# Refining a nanobody against a YqcC-like domain-containing protein

The starting design is a nanobody (VHH) whose three binding loops, the CDRs, rest on helices and loops of a YqcC-like domain-containing protein.

Target sequence: MSREQQVQQRLLAIESLLKQAGLWQYVAPVSEAFTSTEPFCLDTMTPLQWLQWILLPRMQALLDAGAPLPVSMALAPYYEVALEGEIPERAQLLHLLNEFDQLFESP

Starting nanobody: EVQLVESGGRLVRTGGSLRLSCAASGFTVSLFDMGWFRQAPGKEREVVAAINGFTGGTWHADFVKGRFTISRDNAKNTVYLQMNSLKPEDTAVYYCAARGGFGDIRSPEDYDYWGQGTQVTVSS

Residues are numbered sequentially along each chain, not by an antibody scheme. All structures and outcomes here are computed predictions, untested by experiment.

In CDR1, Phe27, Leu31 and Phe32 together cover target Leu62 and Pro68, and Asp33 forms a salt bridge with target Arg58. In CDR2, Phe54 lies against target Pro57 and Arg58, Thr55 hydrogen-bonds to the backbone of target Phe34, and Trp59 meets target Thr37. In CDR3, Phe102 sits among target Trp50, Leu55, Arg58, Met59 and Met73, while Asp104, Arg106 and Asp112 meet target Pro39, Glu38 and Val71, respectively.

Each round makes one mutation in the incumbent, the best design so far.

## Round 1: Asp104

With tryptophan in place of Asp104, predicted binding is impaired. The CDR3 aspartate rests against target Pro39, whereas the variant has no reliably modelled pose. The large indole ring may not fit beside this target loop.

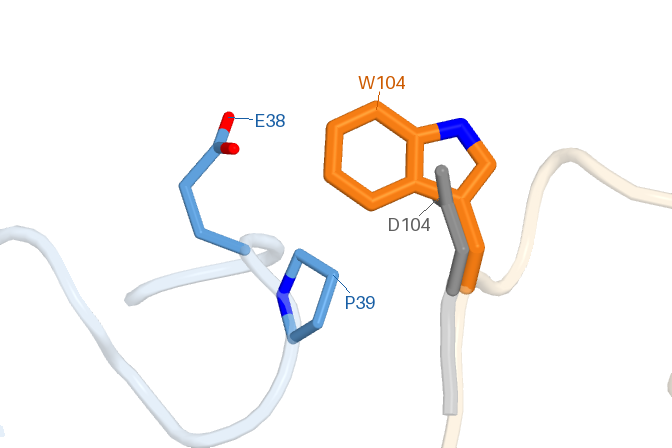
Tryptophan (orange) in place of Asp104 (gray), with target Glu38 and Pro39 (blue). Here and below, any dashes link polar atoms that lie close in one sampled model; a bond that most other predictions lack is treated as absent in the text.

## Round 2: Gly100

Phenylalanine in place of Gly100 sharply decreases predicted affinity relative to the incumbent. This CDR3 glycine only grazes target Arg58, Leu62 and Pro70. The variant cannot be placed with confidence, suggesting that any gap here is too small for a ring.

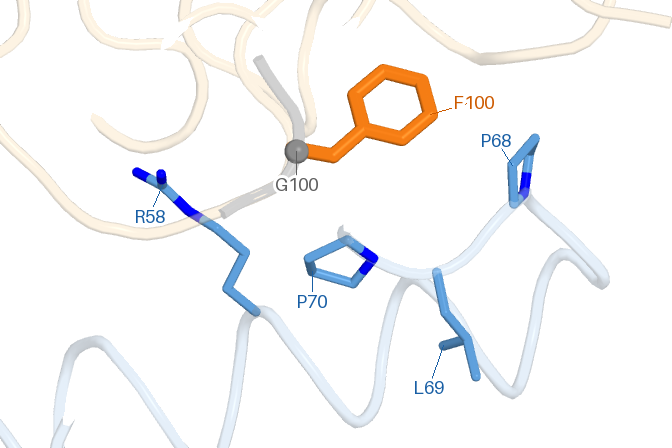
Phenylalanine in place of Gly100, with target Arg58, Pro68, Leu69 and Pro70.

## Round 3: Phe32

The variant with tryptophan in place of Phe32 is predicted to engage the target less strongly than the incumbent. Phenylalanine makes nonpolar contact with target Leu62 and Pro68. Tryptophan yields no dependable pose, perhaps because it is too broad for that patch.

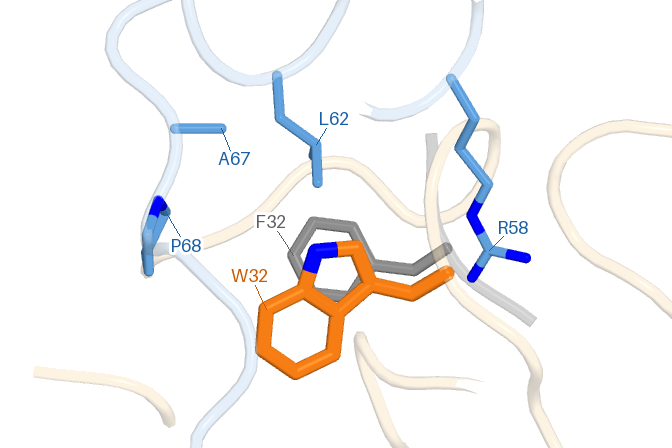
Tryptophan in place of Phe32, with target Arg58, Leu62, Ala67 and Pro68.

## Round 4: Leu31

Tyrosine in place of Leu31 is expected to make the nanobody a far poorer binder. Leucine lies against Leu62 on a target helix, and the variant's position is uncertain. A longer, rigid side chain with a polar tip probably suits this contact badly.

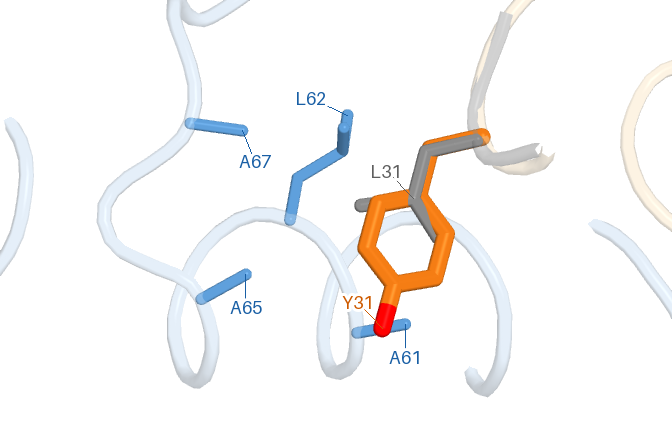
Tyrosine in place of Leu31, laid onto the incumbent's pose, with target Ala61, Leu62, Ala65 and Ala67.

## Round 5: Trp59

With threonine in place of Trp59, predicted binding is roughly preserved. Both side chains contact target Thr37, so the large ring appears dispensable. The starting design remains the incumbent.

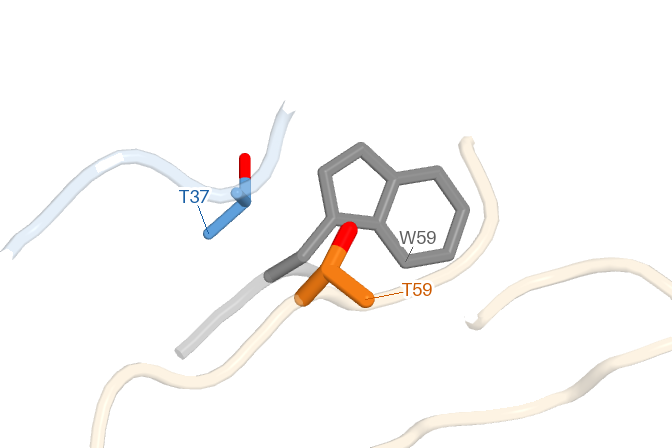
Threonine in place of Trp59, with target Thr37.

## Round 6: Gly100

Alanine in place of Gly100 increases predicted affinity. Where glycine only brushed the surface, alanine packs against target Pro70, and the backbones of binder Ala100 and Gly101 both gain hydrogen bonds to target Arg58. Binder Phe27 loses its contact with target Pro68. A methyl group plausibly fills a space too tight for phenylalanine and steadies the loop. Ala100 is carried forward.

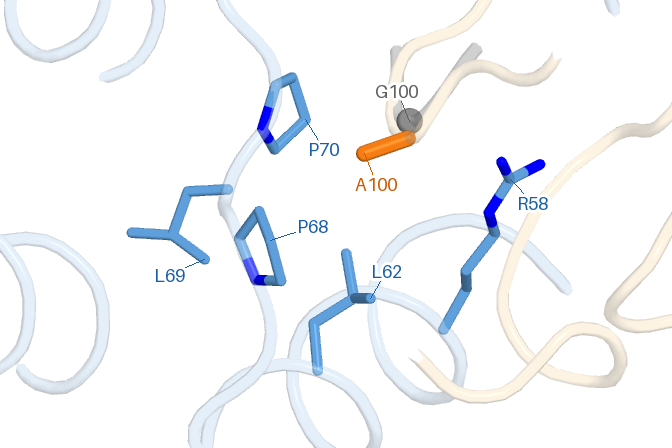
Alanine in place of Gly100, with target Arg58, Leu62 and Pro70.

## Round 7: Ser107

The variant with arginine in place of Ser107 is predicted to engage the target about as strongly as the incumbent. Neither residue makes a lasting target contact from this CDR3 position, although binder Phe27 returns to target Pro68. Serine stays.

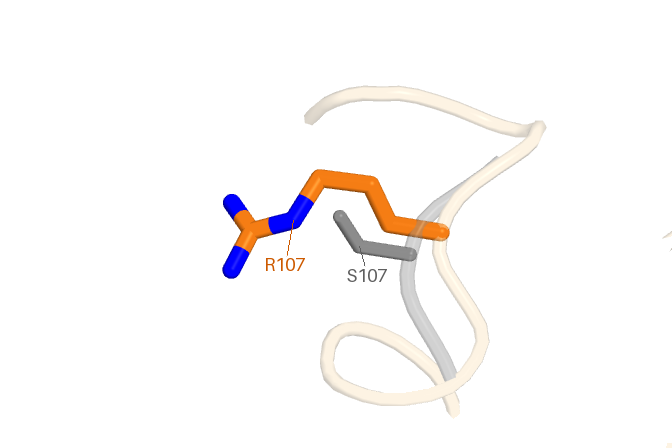
Arginine in place of Ser107, with no target residue close enough to draw.

## Round 8: Phe102

Tryptophan in place of Phe102 is expected to make a much poorer binder. Phenylalanine occupies the largely hydrophobic pocket of target Trp50, Leu55, Arg58, Met59 and Met73. No trustworthy pose emerges for tryptophan, which may be the wrong shape for it.

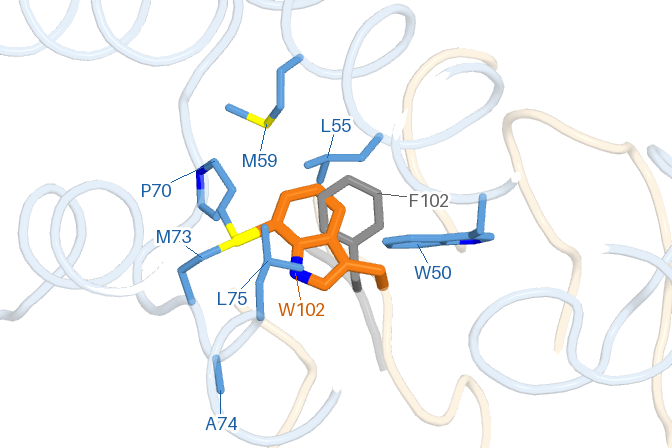
Tryptophan in place of Phe102, with target Trp50, Leu55, Met59 and Met73.

## Round 9: Gly26

With isoleucine in place of Gly26, predicted binding is severely impaired. The CDR1 glycine skims target Pro68, while isoleucine finds no stable contact. Binder Phe32 gains target Ala67, but binder Gly101 loses its hydrogen bond to target Arg58, and binder Arg99 brings a like charge near that arginine. The branched side chain may act indirectly, by reshaping its loop.

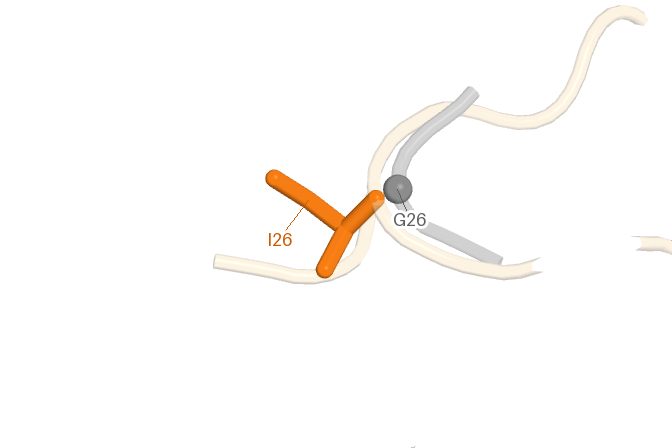
Isoleucine in place of Gly26, with no target residue close enough to draw.

## Round 10: Asp33

Glutamine in place of Asp33 decreases predicted affinity. The salt bridge to target Arg58 gives way to a glancing contact. Glutamine can form hydrogen bonds but is neutral, so the missing negative charge is a likely cause.

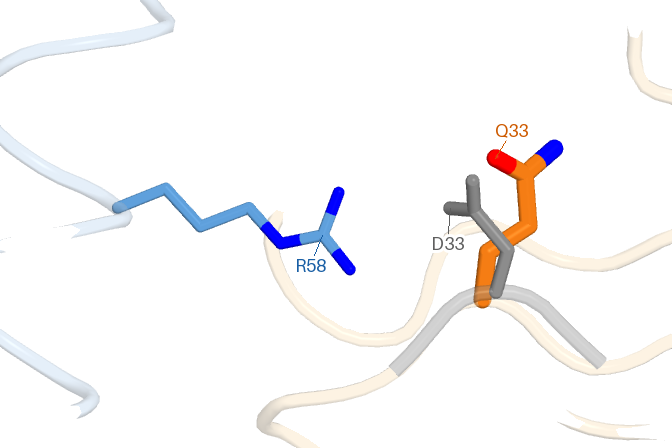
Glutamine in place of Asp33, with target Arg58.

## Round 11: Phe102

The variant with methionine in place of Phe102 is predicted to engage the target far less strongly than the incumbent. Without the ring in the pocket around target Trp50 and Met59, the complex cannot be modelled confidently. Methionine is nonpolar but flexible, so hydrophobicity alone seems insufficient.

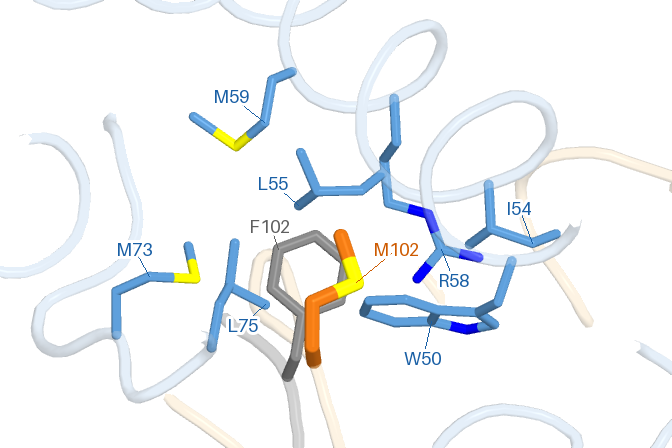
Methionine in place of Phe102, with target Trp50, Leu55, Arg58, Met59 and Met73.

## Round 12: Phe54

Leucine in place of Phe54 is expected to make a far poorer binder. The ring covers target Pro57 and Arg58, but leucine holds neither. Binder Thr55, Ala100 and Gly101 lose their hydrogen bonds to the target, and binder Arg99 approaches the like-charged target Arg58. Binder Val2 and Phe27 gain contact with target Pro68. The flat ring may therefore help seat the whole nanobody.

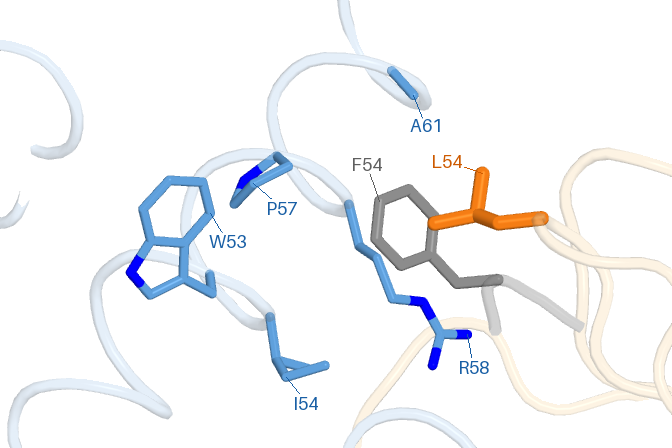
Leucine in place of Phe54, with target Trp53, Ile54, Pro57 and Arg58.

## Round 13: Asn52

With leucine in place of Asn52, predicted binding is improved. The CDR2 asparagine scarcely reaches target Arg58, whereas leucine rests against target Thr37. An underused polar group is apparently exchanged for useful nonpolar packing. Leu52 joins Ala100 in the incumbent.

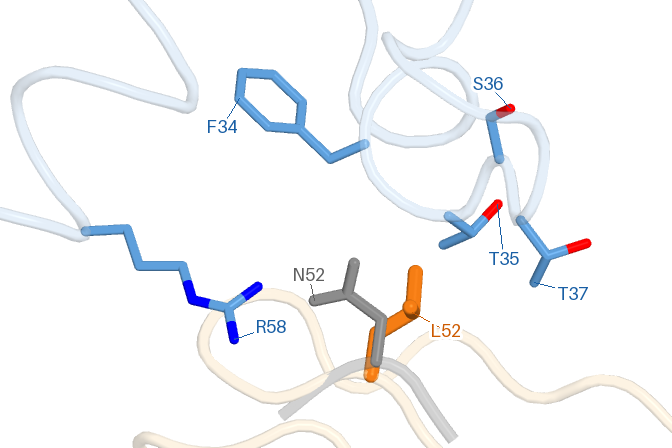
Leucine in place of Asn52, with target Phe34 through Thr37 and Arg58.

## Round 14: Gly57

Alanine in place of Gly57 increases predicted affinity. A faint contact between CDR2 and target Thr35 becomes firm packing. Binder Leu31 gains a backbone hydrogen bond to target Arg58 and a contact with target Ala61, and binder Phe27 regains target Pro68. These gains seem to outweigh binder Thr55 losing both its hydrogen bond and its packing with target Phe34. Ala57 is carried forward.

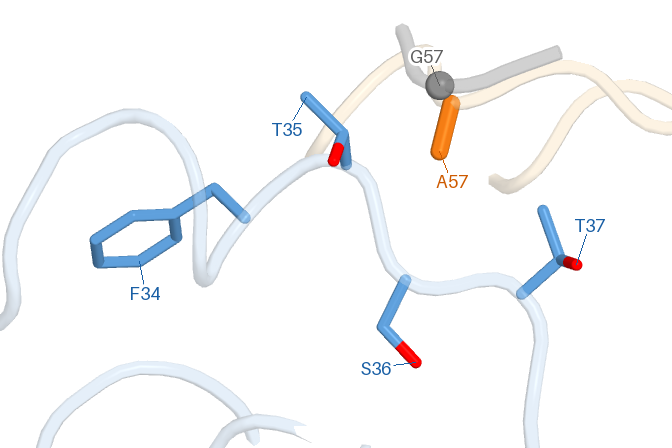
Alanine in place of Gly57, with target Phe34, Thr35, Ser36 and Thr37.

## Round 15: Gly26

The variant with serine in place of Gly26 is predicted to engage the target less strongly than the incumbent. Both residues merely graze target Pro68. As with isoleucine, binder Phe32 gains target Ala67 while binder Gly101 loses its hydrogen bond to target Arg58. The loop may need a backbone shape that glycine adopts most easily.

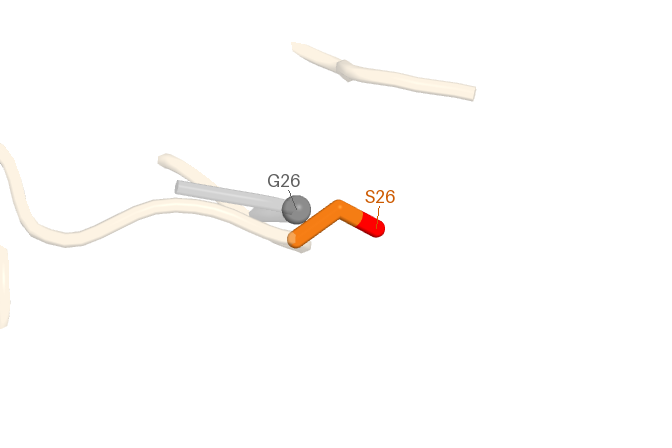
Serine in place of Gly26, with no target residue close enough to draw.

## Round 16: Phe102

Asparagine in place of Phe102 is expected to make a much poorer binder. It contacts target Phe40 and Trp50 but gives up the rest of the pocket. Binder Phe54 also loses target Pro57 and Arg58, and binder Leu31 loses target Ala61, though binder Val2 gains target Pro68. Together with tryptophan and methionine, this small polar residue points to a pocket closely matched to phenylalanine.

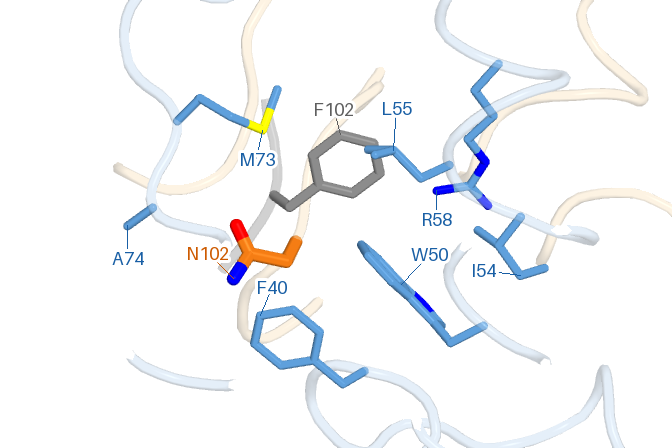
Asparagine in place of Phe102, with target Phe40, Trp50, Leu55 and Met73.

## What the target wants from a binder

The best design has leucine in place of Asn52 and alanine in place of both Gly57 and Gly100. It is predicted to bind far better than the starting design, and its interface is modelled with confidence.

Final nanobody: EVQLVESGGRLVRTGGSLRLSCAASGFTVSLFDMGWFRQAPGKEREVVAAILGFTGATWHADFVKGRFTISRDNAKNTVYLQMNSLKPEDTAVYYCAARAGFGDIRSPEDYDYWGQGTQVTVSS

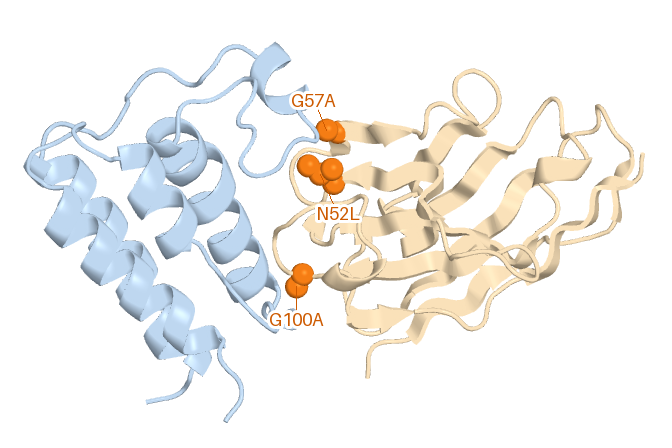
The final complex, with the target pale blue, the binder pale orange and the side chains of binder Leu52, Ala57 and Ala100 as orange spheres.

The predictions favor a binder built around the target's hydrophobic pocket and its Arg58. Phenylalanine at binder position 102 fills the pocket. The arginine is met by a negative charge at binder position 33, an aromatic ring at 54, and backbone hydrogen bonds from 31, 100 and 101. Nearby, binder Leu31 and Phe32 suit the nonpolar surface around target Leu62.

Around this core, the predictions favor modest nonpolar additions where contact is slight: alanine at binder positions 57 and 100, against target Thr35 and Pro70, and leucine at 52, against target Thr37. Binder positions 59 and 107 tolerate the mutations tried.

They disfavor bulkier aromatic side chains at binder positions 31, 32, 100 and 104, loss of the charge at 33, and replacement of the binder's Phe54, Phe102 or Gly26, even though that glycine hardly touches the target.